# Fitting a nanobody to a Yersinia lysozyme inhibitor

How do you cover a patch of aromatic rings when charged side chains sit right beside them? The rings offer greasy surface to bury, but their neighbours need polar partners to replace any water they lose. That is the problem at this site on the membrane-bound lysozyme inhibitor of C-type lysozyme from Yersinia enterocolitica serotype O:8 / biotype 1B.

The target sequence: CSLVQPKNETLHYQCGGTKLTVMQDNKQDKVSLVLDGKQLTLPQVRAASGAKYSDNHYTFWSKGNTAFVERDEKVIINDCRLLTTPNDSILQGEDR

The starting binder, a nanobody of 119 residues: EVQLVESGGGLVQPGGSLTLSCAASGFTLSLSYRAWYRQAPGKKRELVAGIIGEHMIEYMDSVKGRFTISRDNAKNSVYLQMNSLRAEDTAVYYCAAESARSTGGLAYWGQGTLVTVSS

Co-folded model of the target and the binder:
């Protein structure tokens, strides 16, 4: 039996020169992402500001359209900006 | 145990400036959210400025353009530059912090430093 990812909102971030894909599970208040060659599932925890998802090692912390990831007390992915979803402008052939 | 220690408070004339500092001591944690709150007599404690990580900054409306929060991770410190001070800014200023791994929100608070703005 194959692994089944939760059906959830998929968020795409640009983090400097790196992209990060985050699957948000709105029913269970979790996010999933792949880091260090492994899939992580991080539960939401209370935060004074923004939305924070954390386990014993990793934290994904977002506010508005920005986010970062820490591992073991160090920022490992920084300055993430949420990418907009493509819209009808792509279908128009009107690009630059 | 992490302790937060504020410094830089004092008496200043309207229009003056002060820089508040908040150093974390004890064993080192990543204090990813650092914030300044203030409380004037008879009023609720209110957020003045906060910073999550390096770039996610917020200010209360009445201090925008006058106050600037910054951090220096090498010194495990956060600063509040306060310019164009007014009598309404008189309050005890507290720094507060939350680590990336904490699960209860703001866990660490300083003792406060008094800022008095008076002619």
């Amino acid at each position: 039996c194959s692994l089944v990812q939760p059906k959830n909102e998929t968020l795409h971030y640009q983090c400097g020169g790196t992209k990060l894909t985050v699957m948000q599970d709105n029913k269970q208040d979790k996010v999933s992402l792949v880091l260090d060659g492994k899939q992580l599932t991080l539960p939401q925890v209370r935060a004074a500001s923004g939305a924070k998802y954390s386990d014993n090692h990793y934290t994904f912390w977002s506010k508005g359209n920005t986010a970062f990831v820490e591992r073991d007390e160090k920022v490992i992915i920084n300055d993430c900006r949420l990418l907009t979803t493509p819209n009808d402008s792509i279908l128009q052939g009107e690009d630059r | 145990e992490v302790q937060l220690v504020e410094s830089g408070g004092g008496l200043v004339q309207p229009g003056g400036s002060l820089t508040l500092s908040c150093a974390a001591s004890g064993f080192t944690l990543s204090l990813s959210y650092r914030a300044w709150y203030r409380q004037a007599p008879g009023k609720k404690r209110e957020l003045v400025a906060g910073i999550i990580g390096e770039h996610m900054i917020e200010y209360m409306d009445s201090v925008k353009g006058r106050f600037t929060i910054s951090r220096d991770n090498a010194k495990n410190s956060v600063y509040l530059q306060m310019n164009s001070l007014r009598a309404e800014d008189t309050a005890v200023y507290y720094c507060a912090a939350e680590s990336a791994r904490s699960t209860g929100g703001l866990a660490y608070w300083g003792q406060g430093t008094l800022v008095t703005v008076s002619s």

Numbering runs sequentially along each chain, without an antibody scheme. Every structure and binding effect here is computed, and none is measured at the bench. Each variant adds a mutation to the current lead, which at first is the starting nanobody.

## 1. S99→T

Does S99→T give the target a stronger partner than the current lead? No, the prediction is an equivalent one.

In the binder's CDR3 loop, S99 hydrogen-bonds to target K52 through its backbone. Threonine keeps that bond, which may be why the swap matters little, although binder A100 loses its own backbone bond to K52. Serine stays.

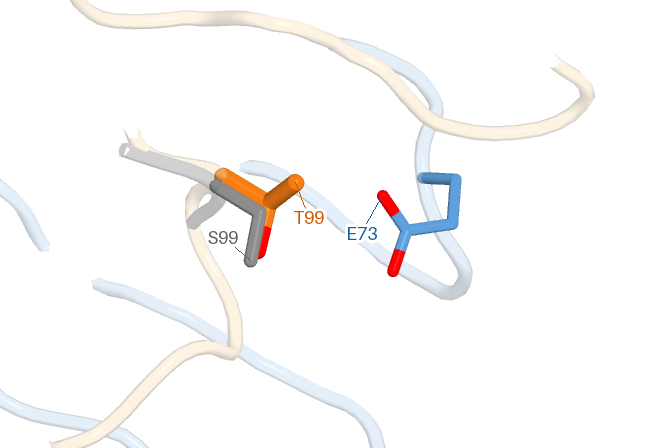
S99→T beside target E73, with the old side chain in gray, the new one in orange and the target in blue. Only one of the repeated predictions is pictured each time, with dashes for its possible hydrogen bonds; some don't hold up in repeat predictions, and the text doesn't count them.

## 2. T103→A

If T103→A is the only difference, does binding remain the same? Yes, it is predicted to stay about level.

This CDR3 residue rests against target V45, and alanine still reaches it. Hydrogen bonds from binder A100 to target K52 and from binder R101 to target N56 drop out at no evident cost. The lead is unchanged.

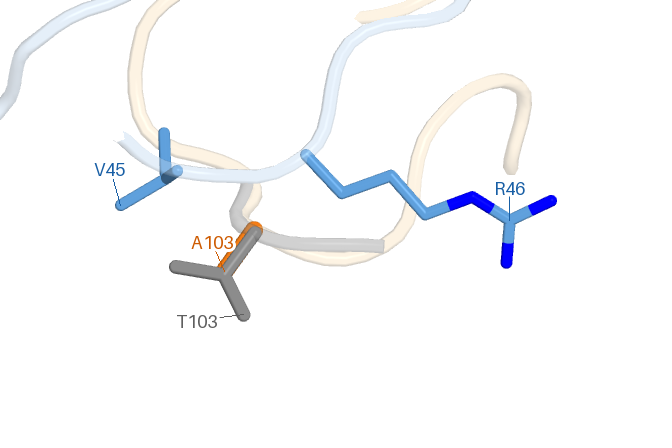
T103→A with target V45 and R46.

## 3. G104→D

Does G104→D make a better or a worse binder? Neither; the two are predicted to be comparable.

Glycine at this CDR3 position only grazes target R46, and so does aspartate, despite its complementary charge. Changes elsewhere may cancel out: binder R101 gains a salt bridge to target D72, for example, while binder A100 and S102 lose hydrogen bonds to target K52. Glycine is kept.

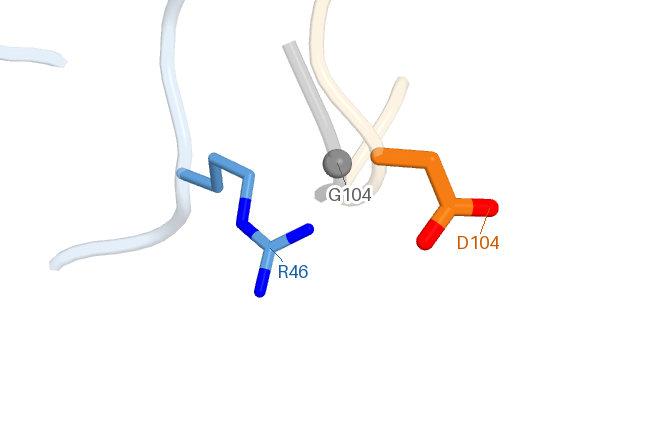
G104→D with target R46.

## 4. T103→D

Is the nanobody a stronger partner with T103→D? No, the prediction is that it is probably weaker.

Aspartate leaves target V45 and merely brushes target N56, while binder R101 loses its salt bridge to target E73. Since threonine and alanine both sit against the valine, the likely trouble is a charge beside nonpolar surface. The lead keeps T103.

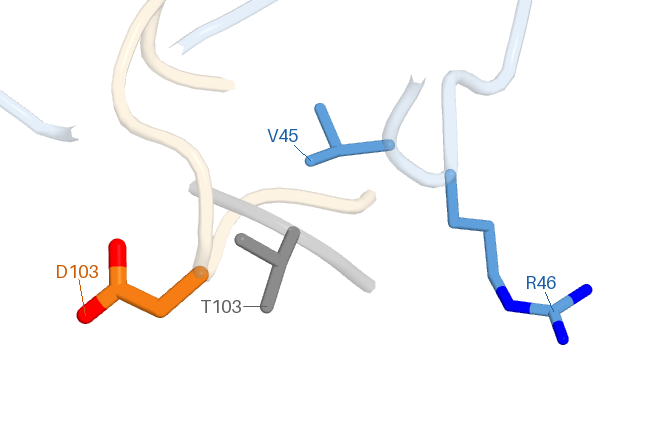
T103→D with target V45 and R46.

## 5. E98→Q

Does binding hold steady with E98→Q alone? No, predicted binding falls sharply.

In CDR3, E98 lies against target A47 and W61, hydrogen-bonds to the backbone of A48 and forms a salt bridge with K52. Glutamine keeps the A48 and W61 contacts and adds a bond to the backbone of target R46, but the salt bridge is gone. The side chains are nearly the same size, which points to the charge as the important feature. Glutamate stays.

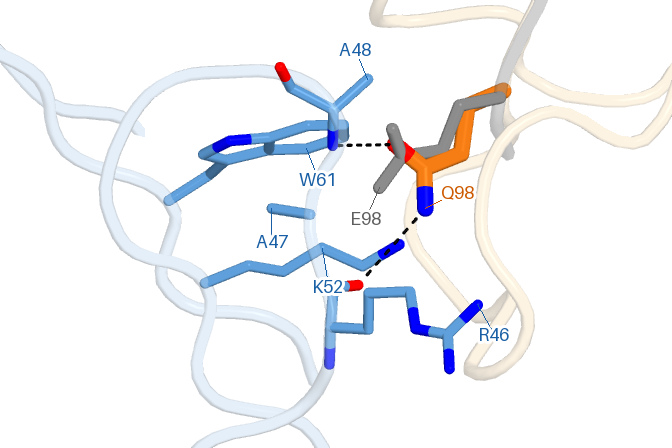
E98→Q among target R46, A47, A48, K52 and W61.

## 6. E58→D

Is the binder better or worse for E58→D? Neither; its computed binding is much the same.

E58, in CDR2, hydrogen-bonds to target S49 and pairs with the positive charge of target K63. The shorter aspartate gives up S49 but holds the salt bridge, suggesting that either acid can serve. The lead retains E58.

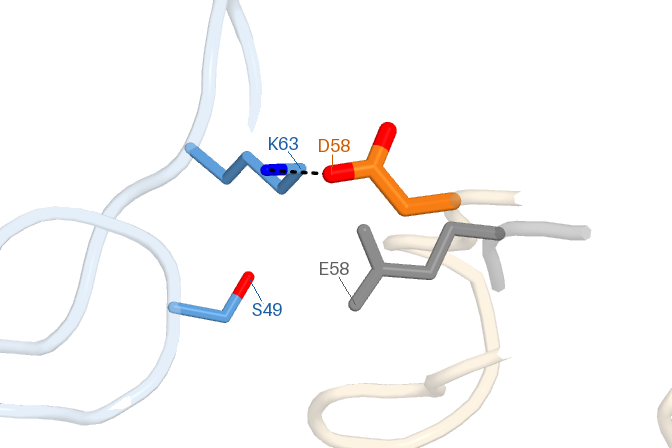
E58→D with target S49 and K63.

## 7. E54→T

Does E54→T offer the target a stronger partner? No, the modelled strength is about equal.

CDR2's E54 hydrogen-bonds to target N78, whereas threonine hardly reaches N78 or D79. That bond seems to be worth little, perhaps because water can replace it. The mutation is not carried forward.

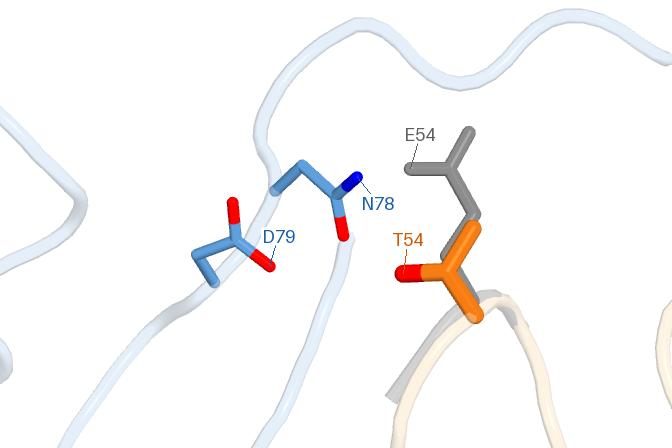
E54→T with target N78 and D79.

## 8. S32→I

With S32→I as the sole change, is binding unaffected? No, a large drop is predicted.

The small S32 in CDR1 tucks against target W61 and hydrogen-bonds to target E70. Isoleucine has no hydroxyl and touches target F68 instead, while binder S30 loses its hold on target E70 and E73. The branched side chain plausibly pushes this stretch of loop away from the acids. Serine remains.

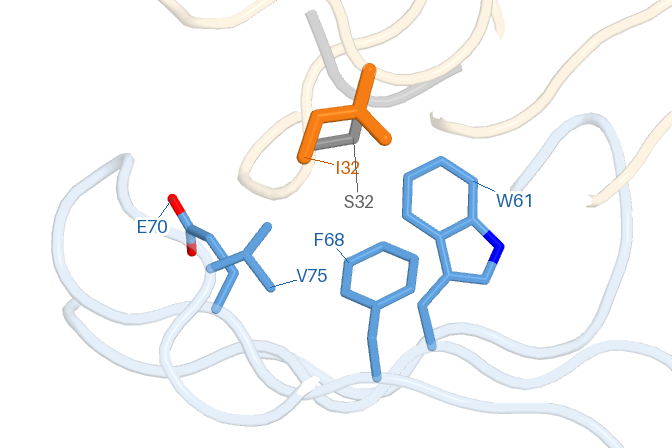
S32→I among target W61, F68, E70 and V75.

## 9. S30→R

Does S30→R turn this into a better or a worse binder? A better one, according to the prediction.

Serine at this CDR1 position hydrogen-bonds to target E70. Arginine makes a salt bridge there, keeps the backbone bond to target E73 and lays its long side chain along E70, E73 and V75. Both the positive charge and the added packing could help on this acidic patch. This variant becomes the current lead.

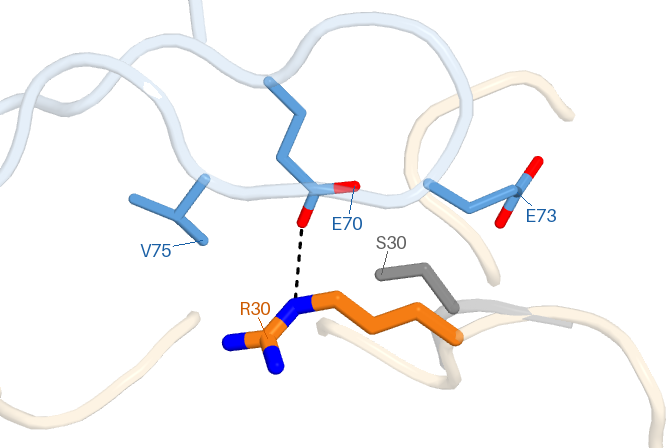
S30→R with target E70, E73 and V75.

## 10. G53→L

Does adding G53→L give the target a stronger partner? Yes, a slightly stronger one is predicted.

With no side chain, CDR2's G53 scarcely meets target F68. Leucine reaches both F68 and V75, and covering that hydrophobic surface probably explains the small gain, even as binder S102 loses a hydrogen bond to target K52. L53 joins R30 in the current lead.

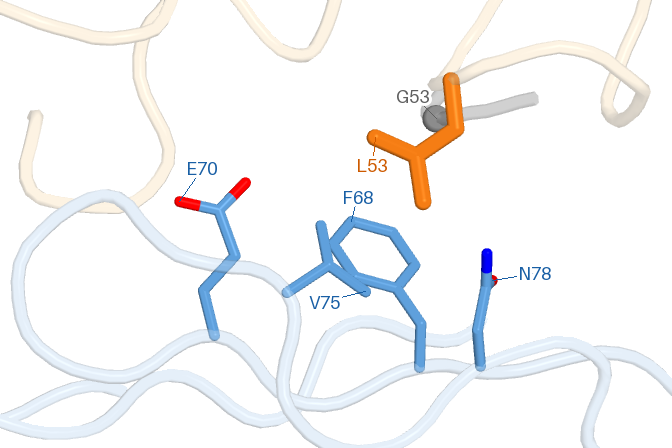
G53→L among target F68, E70, V75 and N78.

## 11. E98→F

If only E98→F separates a variant from the current lead, is binding the same? No, it is predicted to be far weaker.

Phenylalanine can supply neither glutamate's salt bridge to target K52 nor its hydrogen bond to the backbone of target A48. The modelled complex is too uncertain to show where the ring goes, but the result agrees with the glutamine variant in suggesting a need for negative charge. E98 stays.

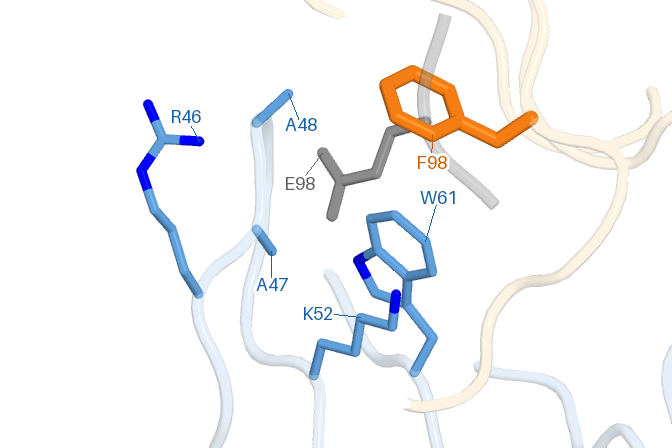
E98→F with target R46, A47, A48, K52 and W61.

## 12. I52→L

Does I52→L leave the binder better or worse? Better, in terms of predicted binding.

In CDR2, I52 contacts target S49, W61, K63 and F68. Leucine keeps all but S49 and gains no new partner, so the contacts alone do not explain the improvement. Its different branching may fit the aromatic rings more comfortably. The current lead takes on L52.

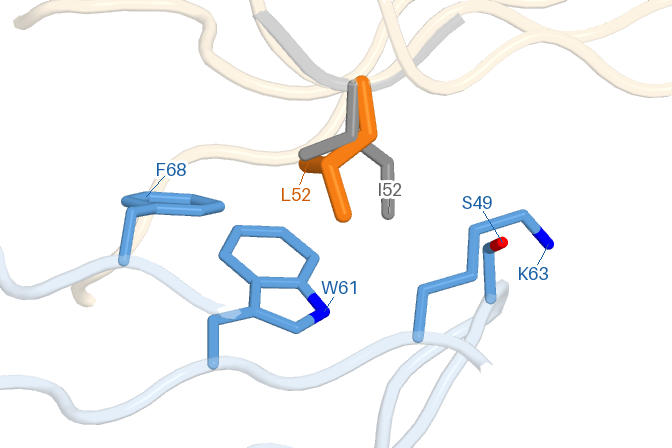
I52→L among target S49, W61, K63 and F68.

## 13. G104→S

Does the target get a stronger partner from G104→S? No, an equivalent one is expected.

Like glycine and aspartate, serine makes only glancing contact with target R46. Neighbouring binder T103 loses the backbone-to-backbone hydrogen bond that it makes with R46 in the current lead, without an apparent penalty. Glycine stays.

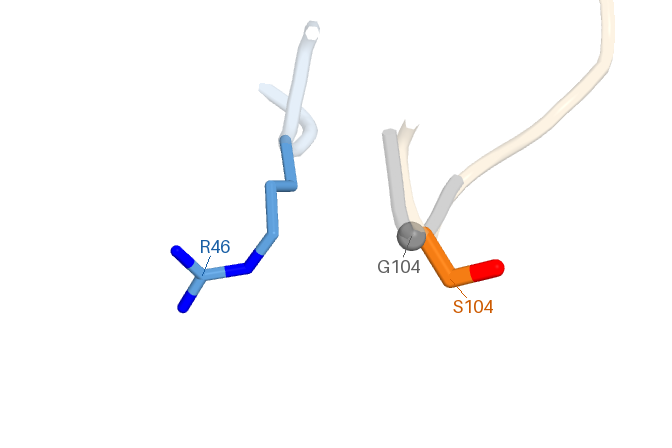
G104→S with target R46.

## 14. Y33→L

Is binding unchanged when Y33→L is the only difference? No, it is predicted to decrease.

CDR1's Y33 lies against target A48, S49 and W61. Leucine touches the same residues, but binder L52 loses contact with target K63, and hydrogen bonds from binder E58 to target S49 and binder G105 to target R46 disappear. A new bond from binder H55 to target D79 apparently cannot compensate. The broad, flat tyrosine may help seat the other loops, and it is retained.

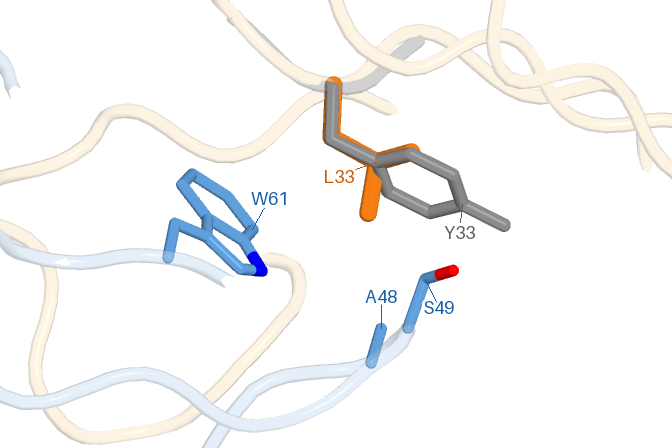
Y33→L with target A48, S49 and W61.

## The resulting design

The best design overall carries S30→R, G53→L and I52→L, and is predicted to bind far better than the start.

Its sequence: EVQLVESGGGLVQPGGSLTLSCAASGFTLRLSYRAWYRQAPGKKRELVAGILLEHMIEYMDSVKGRFTISRDNAKNSVYLQMNSLRAEDTAVYYCAAESARSTGGLAYWGQGTLVTVSS

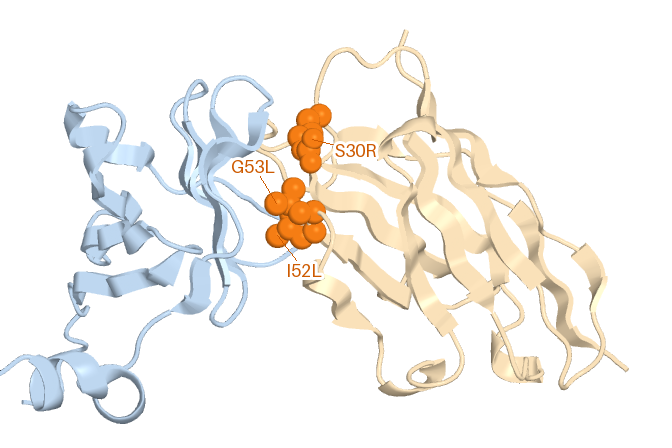
The whole final complex, with the target in pale blue, the binder in pale orange and the side chains that differ from the start as orange spheres.

## What this target wants from a binder

The predictions favor hydrophobic cover over target W61, F68 and V75, with leucines at binder positions 52 and 53 and tyrosine rather than leucine at 33. Beside that patch, they favor glutamate at binder 98 to pair with target K52, and a small hydrogen-bonding serine at binder 32 to meet target E70.

Arginine is preferred to serine at binder 30. In the final model it keeps its contact with target V75 and its backbone bond to E73 but lacks the E70 salt bridge, so its reach may matter as well as its charge.

There appears to be some freedom elsewhere in the binder: either acid suits position 58, and the mutations tried at 54, 99 and 104 change little. The predictions argue against removing the charge at 98, putting a bulky nonpolar residue at 32 and, less firmly, placing an acid at 103 beside target V45.